User: The target is a bacterial plasmid stabilization system protein: MLPLSLSRAAVRFLDTLPPRQFRQVARRIIMLMADPRPADAERLRGYEYSRVTVGEYRVIFDIRDDVLCVVAIGERNDDEVYRRLMRR

The starting binder is a nanobody, numbered sequentially along its chain: QVQLVESGGGLVQPGGSLRLSCAASRSLSSFILMGWYRQAPGKERESVASHLSGGETIYADSVKGRFTISRDNAKNTVYLQMNSLKPEDTAVYYCTTISYRNLRQSWGQGTQVTVSS

Predicted starting complex, target first:
């Protein structure tokens, strides 16, 4: 199971979620720590990031130095998440 | 923030046993994950044992059958029972927790385990 690192943006997004949705997303992230290359992960074209969908949300992550790095979390249809990553 | 204090490390002969303790400053119900990692000199920190809030436990292949993670909710304490210790188990052992509220991962200061003749 990999250690976890969350970006500040990911933490801020989690703080906005109601309890049930928070637990849903949190549980998915814990599962990624144990299985960081799940079958349903999609690689983002042109970037080293991967993404998984959990309900109405999307978790964008990378693995660096054997750490699971969650770089962004957003709503599934929210283009702002991708714009943030493109600036970096 | 969450404070984690490990104890129970020391020097032990191969084949021996140790029990590590990790006292948390908060109720264990506030964590989605409680676990033990270790780091040997010159190596990356690696997961040893994890206890998920739903009761599932996960062990590294190298310690399965020898190590057991457990908890005592009344004492806010997580344990690692280490049996049949090998020189390869020599490391600093760190307690870690992940909080439900913000998924912040917290770490203890570590306790040294040395397995040597």
């Amino acid at each position: 199971m990999l250690p976890l690192s969350l970006s500040r943006a990911a933490v801020r997004f989690l703080d906005t979620l109601p309890p049930r949705q928070f637990r849903q997303v949190a549980r998915r992230i814990i599962m990624l720590m144990a299985d960081p290359r799940p079958a349903d992960a999609e690689r983002l074209r042109g970037y080293e990031y991967s993404r998984v969908t959990v309900g109405e949300y999307r978790v964008i992550f990378d693995i660096r130095d054997d750490v699971l790095c969650v770089v962004a979390i957003g709503e599934r249809n929210d283009d702002e998440v991708y714009r943030r990553l493109m600036r970096r | 923030q969450v404070q984690l204090v490990e104890s129970g490390g020391g020097l032990v002969q191969p084949g021996g046993s140790l029990r590590l303790s990790c006292a948390a400053s908060r109720s264990l119900s506030s964590f989605i994950l409680m676990g033990w990692y270790r780091q040997a000199p010159g190596k990356e920190r690696e997961s040893v044992a994890s206890h998920l809030s739903g009761g599932e436990t996960i062990y590294a292949d190298s310690v399965k059958g020898r190590f057991t993670i457990s908890r005592d909710n009344a004492k806010n304490t997580v344990y690692l029972q280490m049996n049949s210790l090998k020189p390869e188990d020599t490391a600093v052992y760190y307690c870690t927790t992940i909080s439900y509220r913000n998924l912040r991962q917290s770490w203890g200061q570590g306790t040294q385990v040395t397995v040597s003749s």

Where is the site?

Advisor: It spans the target's N-terminal residues Met1 to Leu6, a helical stretch from Phe22 to Ala34, and loop residues Asp35 and Asp66. All structures and binding changes here are computational predictions, not observations. The starting nanobody has no reliable bound pose.

User: The first candidate combines Ser50Arg in CDR2 with Ile98Thr in CDR3, neither with known contacts. Does it leave affinity intact?

Advisor: No, predicted affinity drops. There is still no dependable pose to explain why, and neither mutation can be blamed alone. The starting design stays the current lead.

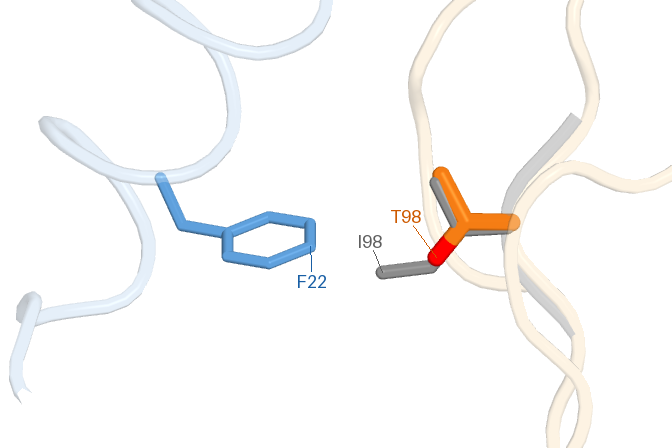
Ile98Thr near target Phe22, with the old binder laid onto the new pose; old side chains are gray, new ones orange and target residues blue. These views use one predicted model apiece and draw its polar contacts as dashes; the description keeps to bonds found in a majority of the models.

User: Ile32Asn and Leu33Gly replace two CDR1 residues, also without defined contacts. Is that a gain or a loss?

Advisor: Seemingly a large gain, and the model now settles on a pose. Asn32 grazes target Ile30, while Gly33 grazes target Met1 and Ile30. Such light contacts suggest that removing hydrophobic bulk lets the surrounding surface approach, though the credit belongs to the pair. This becomes the current lead.

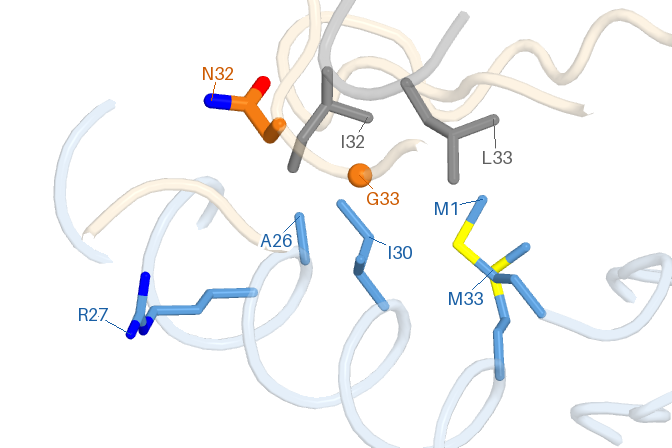
Ile32Asn and Leu33Gly with target Met1, Ala26, Arg27, Ile30 and Met33.

User: Tyr100 in CDR3 lies against target Arg23, Ala26 and Ile30. What's the verdict on Tyr100Thr?

Advisor: Favorable: stronger predicted binding. Thr100 rests on target Arg23, Ala26 and Arg27, and binder Leu103 picks up target Ile29. Binder Arg45 loses its contact with target Pro3 and its hydrogen bond to the target's Asp65 backbone. A compact side chain probably seats the loop better on the helix. Thr100 joins the current lead.

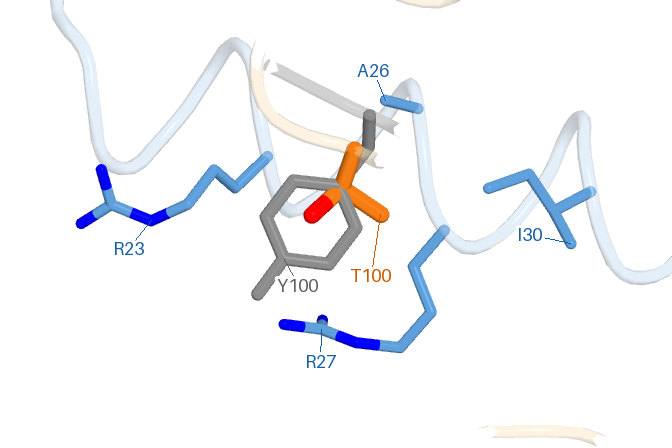
Tyr100Thr with target Arg23, Ala26, Arg27 and Ile30.

User: Ile58 in CDR2 touches target Ala34. Would Ile58Tyr count as affinity-maturing?

Advisor: Yes, it is predicted to mature affinity. The ring covers target Ala34 and Asp35. Binder Leu52 gains target Met31, binder Trp107 gains target Pro3, and the binder's Ser47 backbone hydrogen-bonds to target Asp66, which no longer has the like-charged binder Glu44 nearby. Broader coverage and less repulsion may both help. Tyr58 is carried forward.

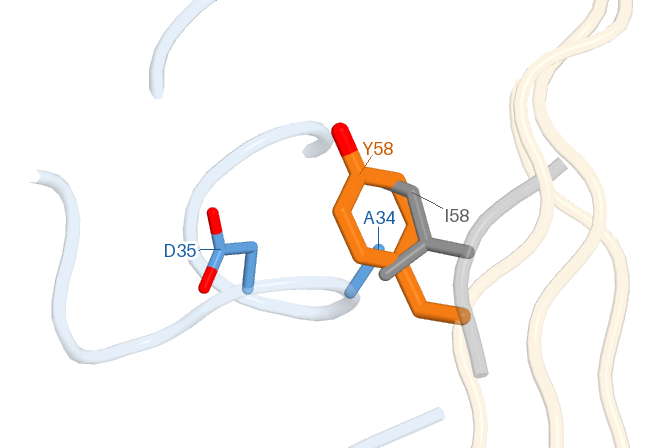
Ile58Tyr with target Ala34 and Asp35.

User: Asn102 in CDR3 only brushes target Phe22. Is Asn102Thr worth synthesizing for tighter binding?

Advisor: Probably not; predicted binding looks unchanged. Threonine brushes Phe22 just as lightly, though binder Leu103 loses contact with target Leu4. The position seems too peripheral for this swap to matter. The current lead keeps Asn102.

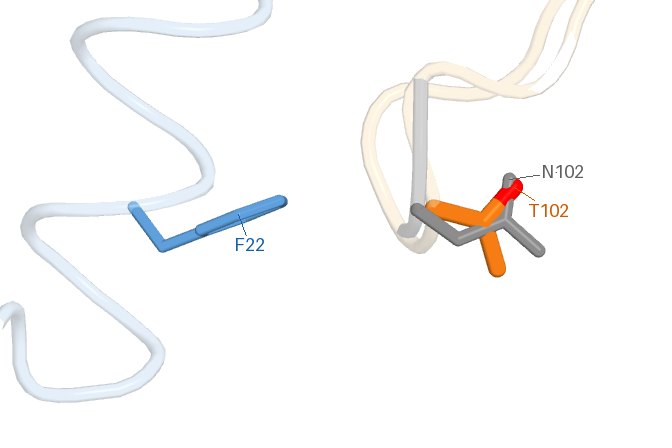
Asn102Thr with target Phe22.

User: Binder Tyr58 sits on target Ala34 and Asp35. What does Tyr58Phe do to binding?

Advisor: Nothing notable; modelled binding holds steady. Phenylalanine covers the same residues, suggesting that the aromatic ring does the work and the hydroxyl is dispensable. Tyr58 stays.

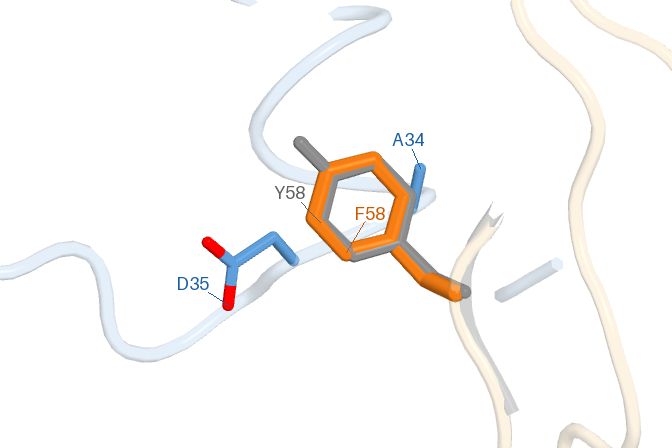
Tyr58Phe with target Ala34 and Asp35.

User: Leu52 in CDR2 contacts target Met31 and Ala34, and binder Thr100 contacts target Arg23, Ala26 and Arg27. Do Leu52Pro and Thr100Phe together leave affinity intact?

Advisor: No, predicted affinity drops sharply, and the pose becomes unreliable. Proline could distort CDR2 and phenylalanine could crowd the helix, but this candidate cannot separate those effects. Neither is kept.

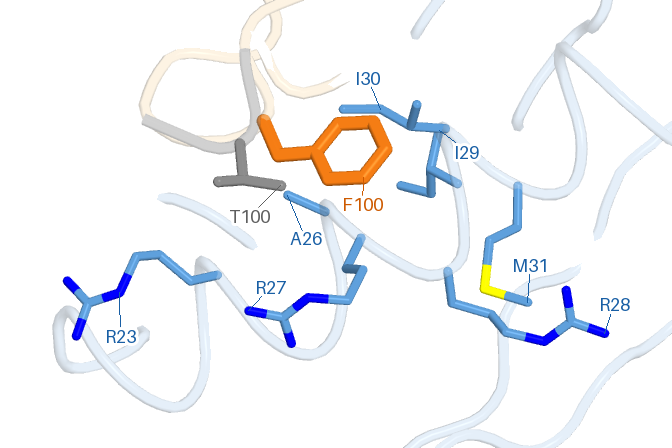
Thr100Phe laid onto the current lead's pose, with target Arg23 and Ala26 through Met31.

User: Binder Gly33 lightly touches target Met1 and Ile30. Is Gly33Arg a gain or a loss?

Advisor: Seemingly a large loss, with no trustworthy pose predicted. Arginine probably forces a long, charged side chain into a tight, hydrophobic space. That fits the earlier improvement when Leu33 gave way to glycine as part of a pair. Gly33 stays.

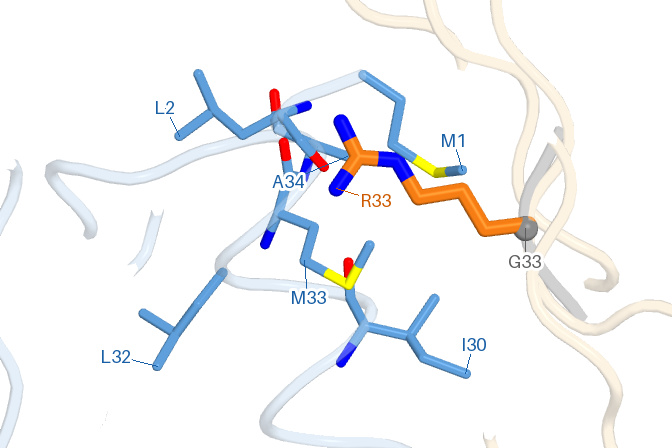
Gly33Arg laid onto the current lead's pose, with target Met1, Leu2, Ile30, Leu32, Met33 and Ala34.

User: Back to binder Thr100, against target Arg23, Ala26 and Arg27. What's the verdict on Thr100Val?

Advisor: Indifferent: no real change is predicted. Valine keeps those contacts and adds target Ile30. Both side chains are small and beta-branched, so shape appears to matter more than the hydroxyl. The current lead retains threonine.

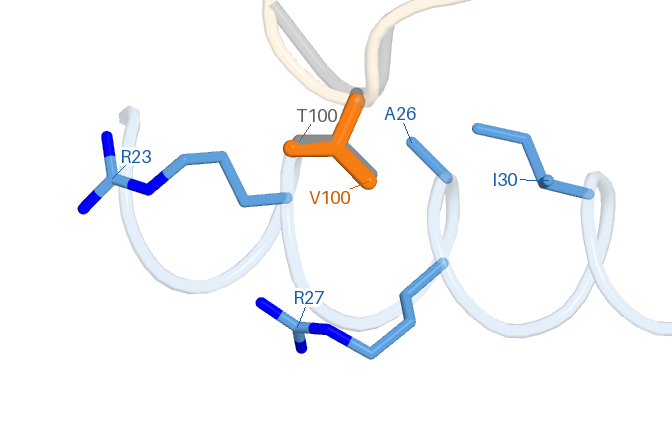
Thr100Val with target Arg23, Ala26, Arg27 and Ile30.

User: Thr57 in CDR2 has no lasting contact with the target. Would Thr57Ile mature affinity?

Advisor: No, computed affinity stays flat. Isoleucine finds no steady partner either, so its extra hydrophobic surface presumably goes unused. Thr57 remains.

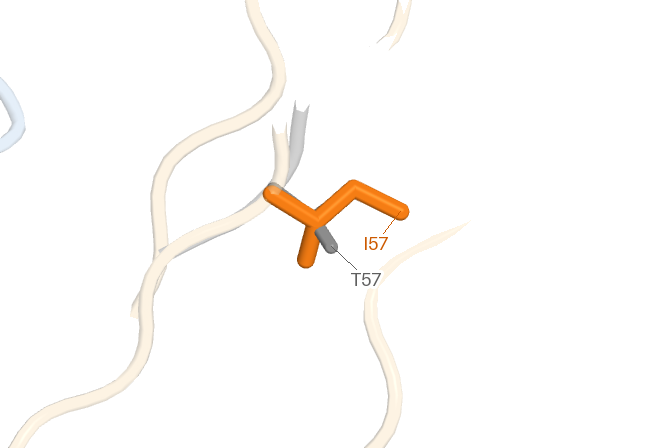
Thr57Ile, with no target residue close enough to draw.

User: Binder Ile98 nestles against target Met1, Ile30 and Met33, while binder Thr100 meets target Arg23, Ala26 and Arg27. Is Ile98Lys with Thr100Ser worth synthesizing?

Advisor: No, it is expected to bind far worse, and no convincing pose emerges. Lysine would bring charge into a hydrophobic patch, and serine gives up threonine's branching methyl. Either or both could be responsible. The current lead stands.

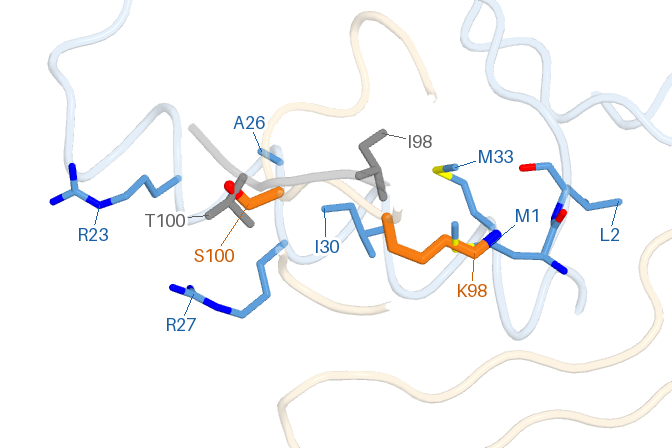
Ile98Lys and Thr100Ser laid onto the current lead's pose, with target Met1, Leu2, Arg23, Ala26, Arg27, Ile30 and Met33.

User: What does Leu52Pro do alone, given that this binder leucine leans on target Met31 and Ala34?

Advisor: It greatly weakens predicted binding and leaves the pose uncertain. Proline shortens the side chain and constrains the backbone, probably spoiling CDR2's fit. It is enough to account for the earlier loss alongside Thr100Phe, so phenylalanine's own effect remains unknown. Leu52 stays.

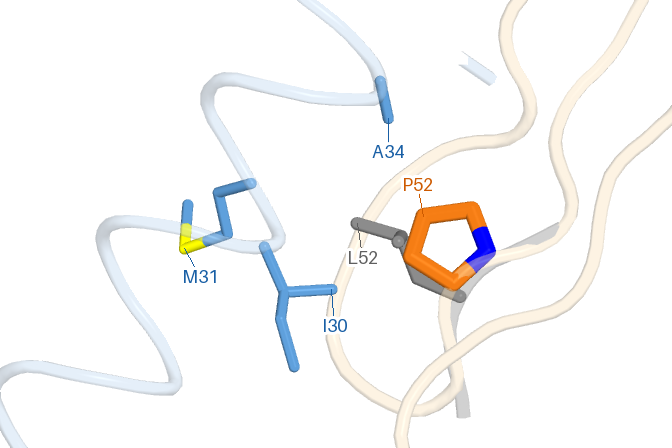
Leu52Pro laid onto the current lead's pose, with target Ile30, Met31 and Ala34.

User: Take Leu52Ile with Thr100Tyr. The leucine touches target Met31 and Ala34, and the threonine target Arg23, Ala26 and Arg27. Is affinity intact?

Advisor: No, modelled affinity falls steeply. Both new residues keep those contacts and add target Ile30, but the interface frays elsewhere. Hydrogen bonds from the binder's Ser47 and Ala49 backbone to target Asp66 and Met1, respectively, disappear. Binder Leu103 leaves target Leu4, and binder Glu44 again approaches target Asp66.

The pair may shift the whole nanobody, so added local contact can mislead. Tyrosine has already trailed threonine here, but isoleucine's share is unknown. Neither is adopted.

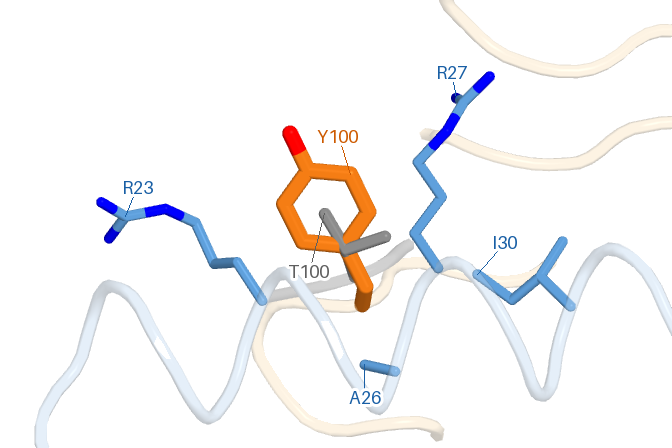
Thr100Tyr with target Arg23, Ala26, Arg27 and Ile30.

User: Ser99 in CDR3 just skims target Ile30. Is Ser99Leu a gain or a loss?

Advisor: Seemingly a loss, by the prediction. Leucine makes no steady target contact, and neighboring Thr100 lets go of target Ala26 and Arg27. The larger residue probably nudges the loop off the helix. Ser99 is retained.

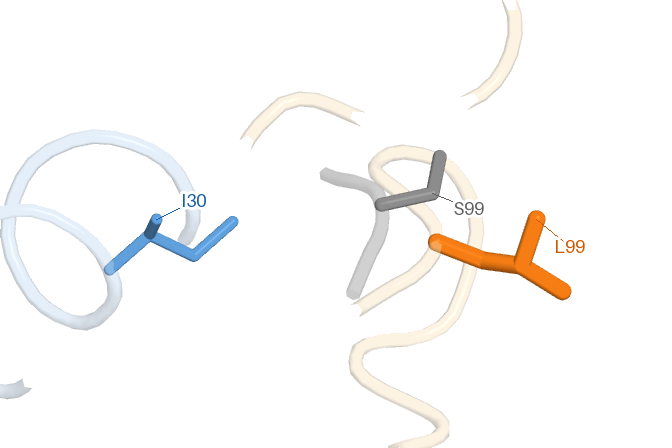
Ser99Leu with target Ile30.

User: Binder Ile98 fits among target Met1, Ile30 and Met33. What's the verdict on Ile98Trp?

Advisor: Unfavorable: much weaker predicted binding, with no well-defined pose. Tryptophan is hydrophobic but likely too big for the space. With the poorer threonine and lysine candidates, both paired with other mutations, this suggests a need for a medium-sized aliphatic side chain. Ile98 stays.

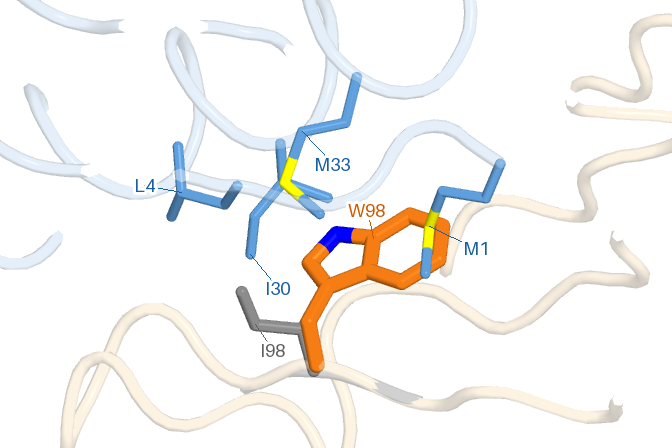
Ile98Trp laid onto the current lead's pose, with target Met1, Leu4, Ile30 and Met33.

User: Thr96, at the base of CDR3, presses on target Met1. Would Thr96Val mature affinity?

Advisor: No, it badly erodes predicted affinity. Valine only grazes Met1. Binder Tyr37 gains a hydrogen bond to the Met1 backbone, but binder Trp36 loses its own, and binder Ser47 loses both its contact with target Leu2 and its bond to target Asp66. Since valine matches threonine in size, the hydroxyl may help organize this region, although the contacts do not show how. Thr96 is kept.

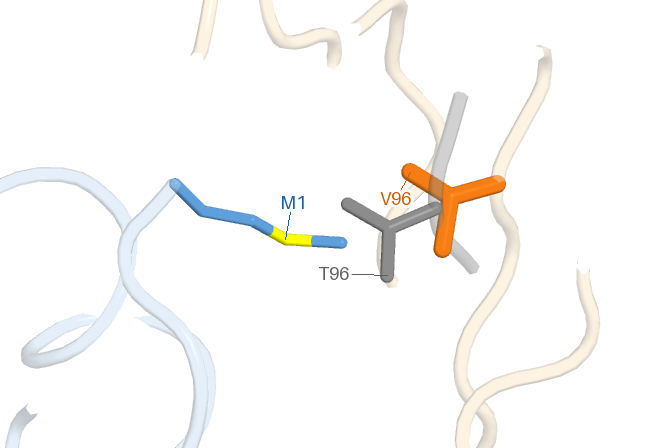
Thr96Val with target Met1.

User: Arg101 in CDR3 makes glancing contact with target Phe22. Is Arg101Ser worth synthesizing for tighter binding?

Advisor: Probably not; computed binding is about the same. Serine touches Phe22 just as faintly, suggesting that arginine's length and charge add little. The current lead keeps Arg101.

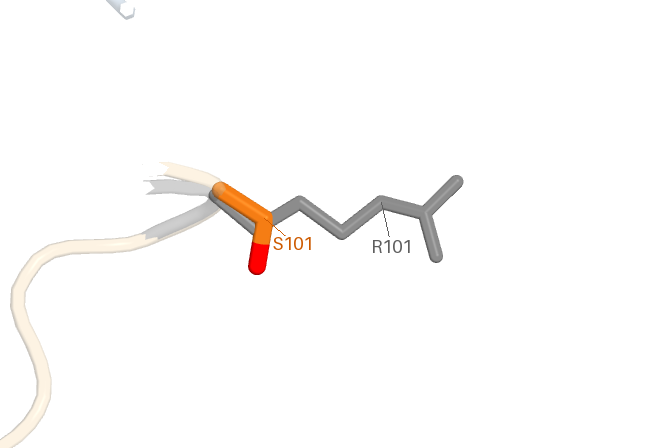
Arg101Ser, with no target residue close enough to draw.

User: Which design is best overall?

Advisor: The one carrying Ile32Asn, Leu33Gly, Ile58Tyr and Tyr100Thr. It is predicted to bind far better than the start, with a confidently modelled interface: QVQLVESGGGLVQPGGSLRLSCAASRSLSSFNGMGWYRQAPGKERESVASHLSGGETYYADSVKGRFTISRDNAKNTVYLQMNSLKPEDTAVYYCTTISTRNLRQSWGQGTQVTVSS

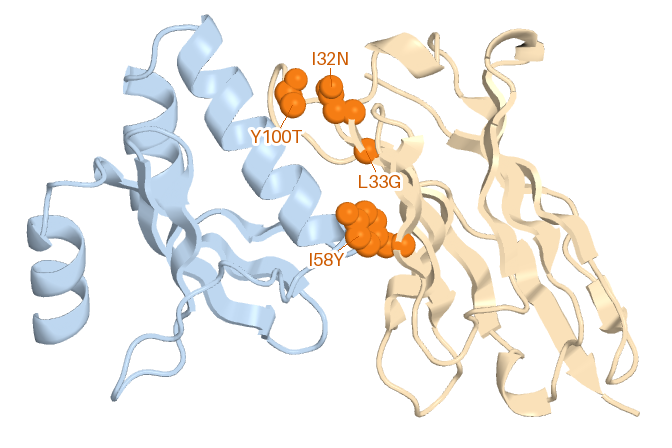
The whole final complex, with the target pale blue, the binder pale orange and side chains that differ from the start as orange spheres.

User: So what does this target want from a binder?

Advisor: The predictions favor a snug grip on its N-terminus and helix. Target Met1 is central: its backbone hydrogen-bonds to binder Trp36, Ser47, Ala49 and Ser50, while binder Thr96 and Ile98 pack against it. Binder Gln105 bonds to the backbone of target Leu2 and Leu4, and binder Tyr37 and Trp107 flank target Pro3. Binder Leu103 bridges target Leu4 and Leu6 to the helix. Most of these supporting residues go unvaried, so their roles are read from the model.

At the varied binder positions, the predictions favor glycine at 33, alongside Asn32, with leucine at 52, an aromatic ring at 58, threonine at 96, isoleucine at 98, a small residue at 99, and threonine or valine at 100. Positions 57, 101 and 102 tolerate the swaps tried without benefit.

They disfavor bulk or charge at 33 and 98, proline at 52, leucine at 99, tyrosine at 100, and even valine at 96. Extra contact with the helix appears worthwhile only if the hydrogen bonds around target Met1 and Asp66 survive.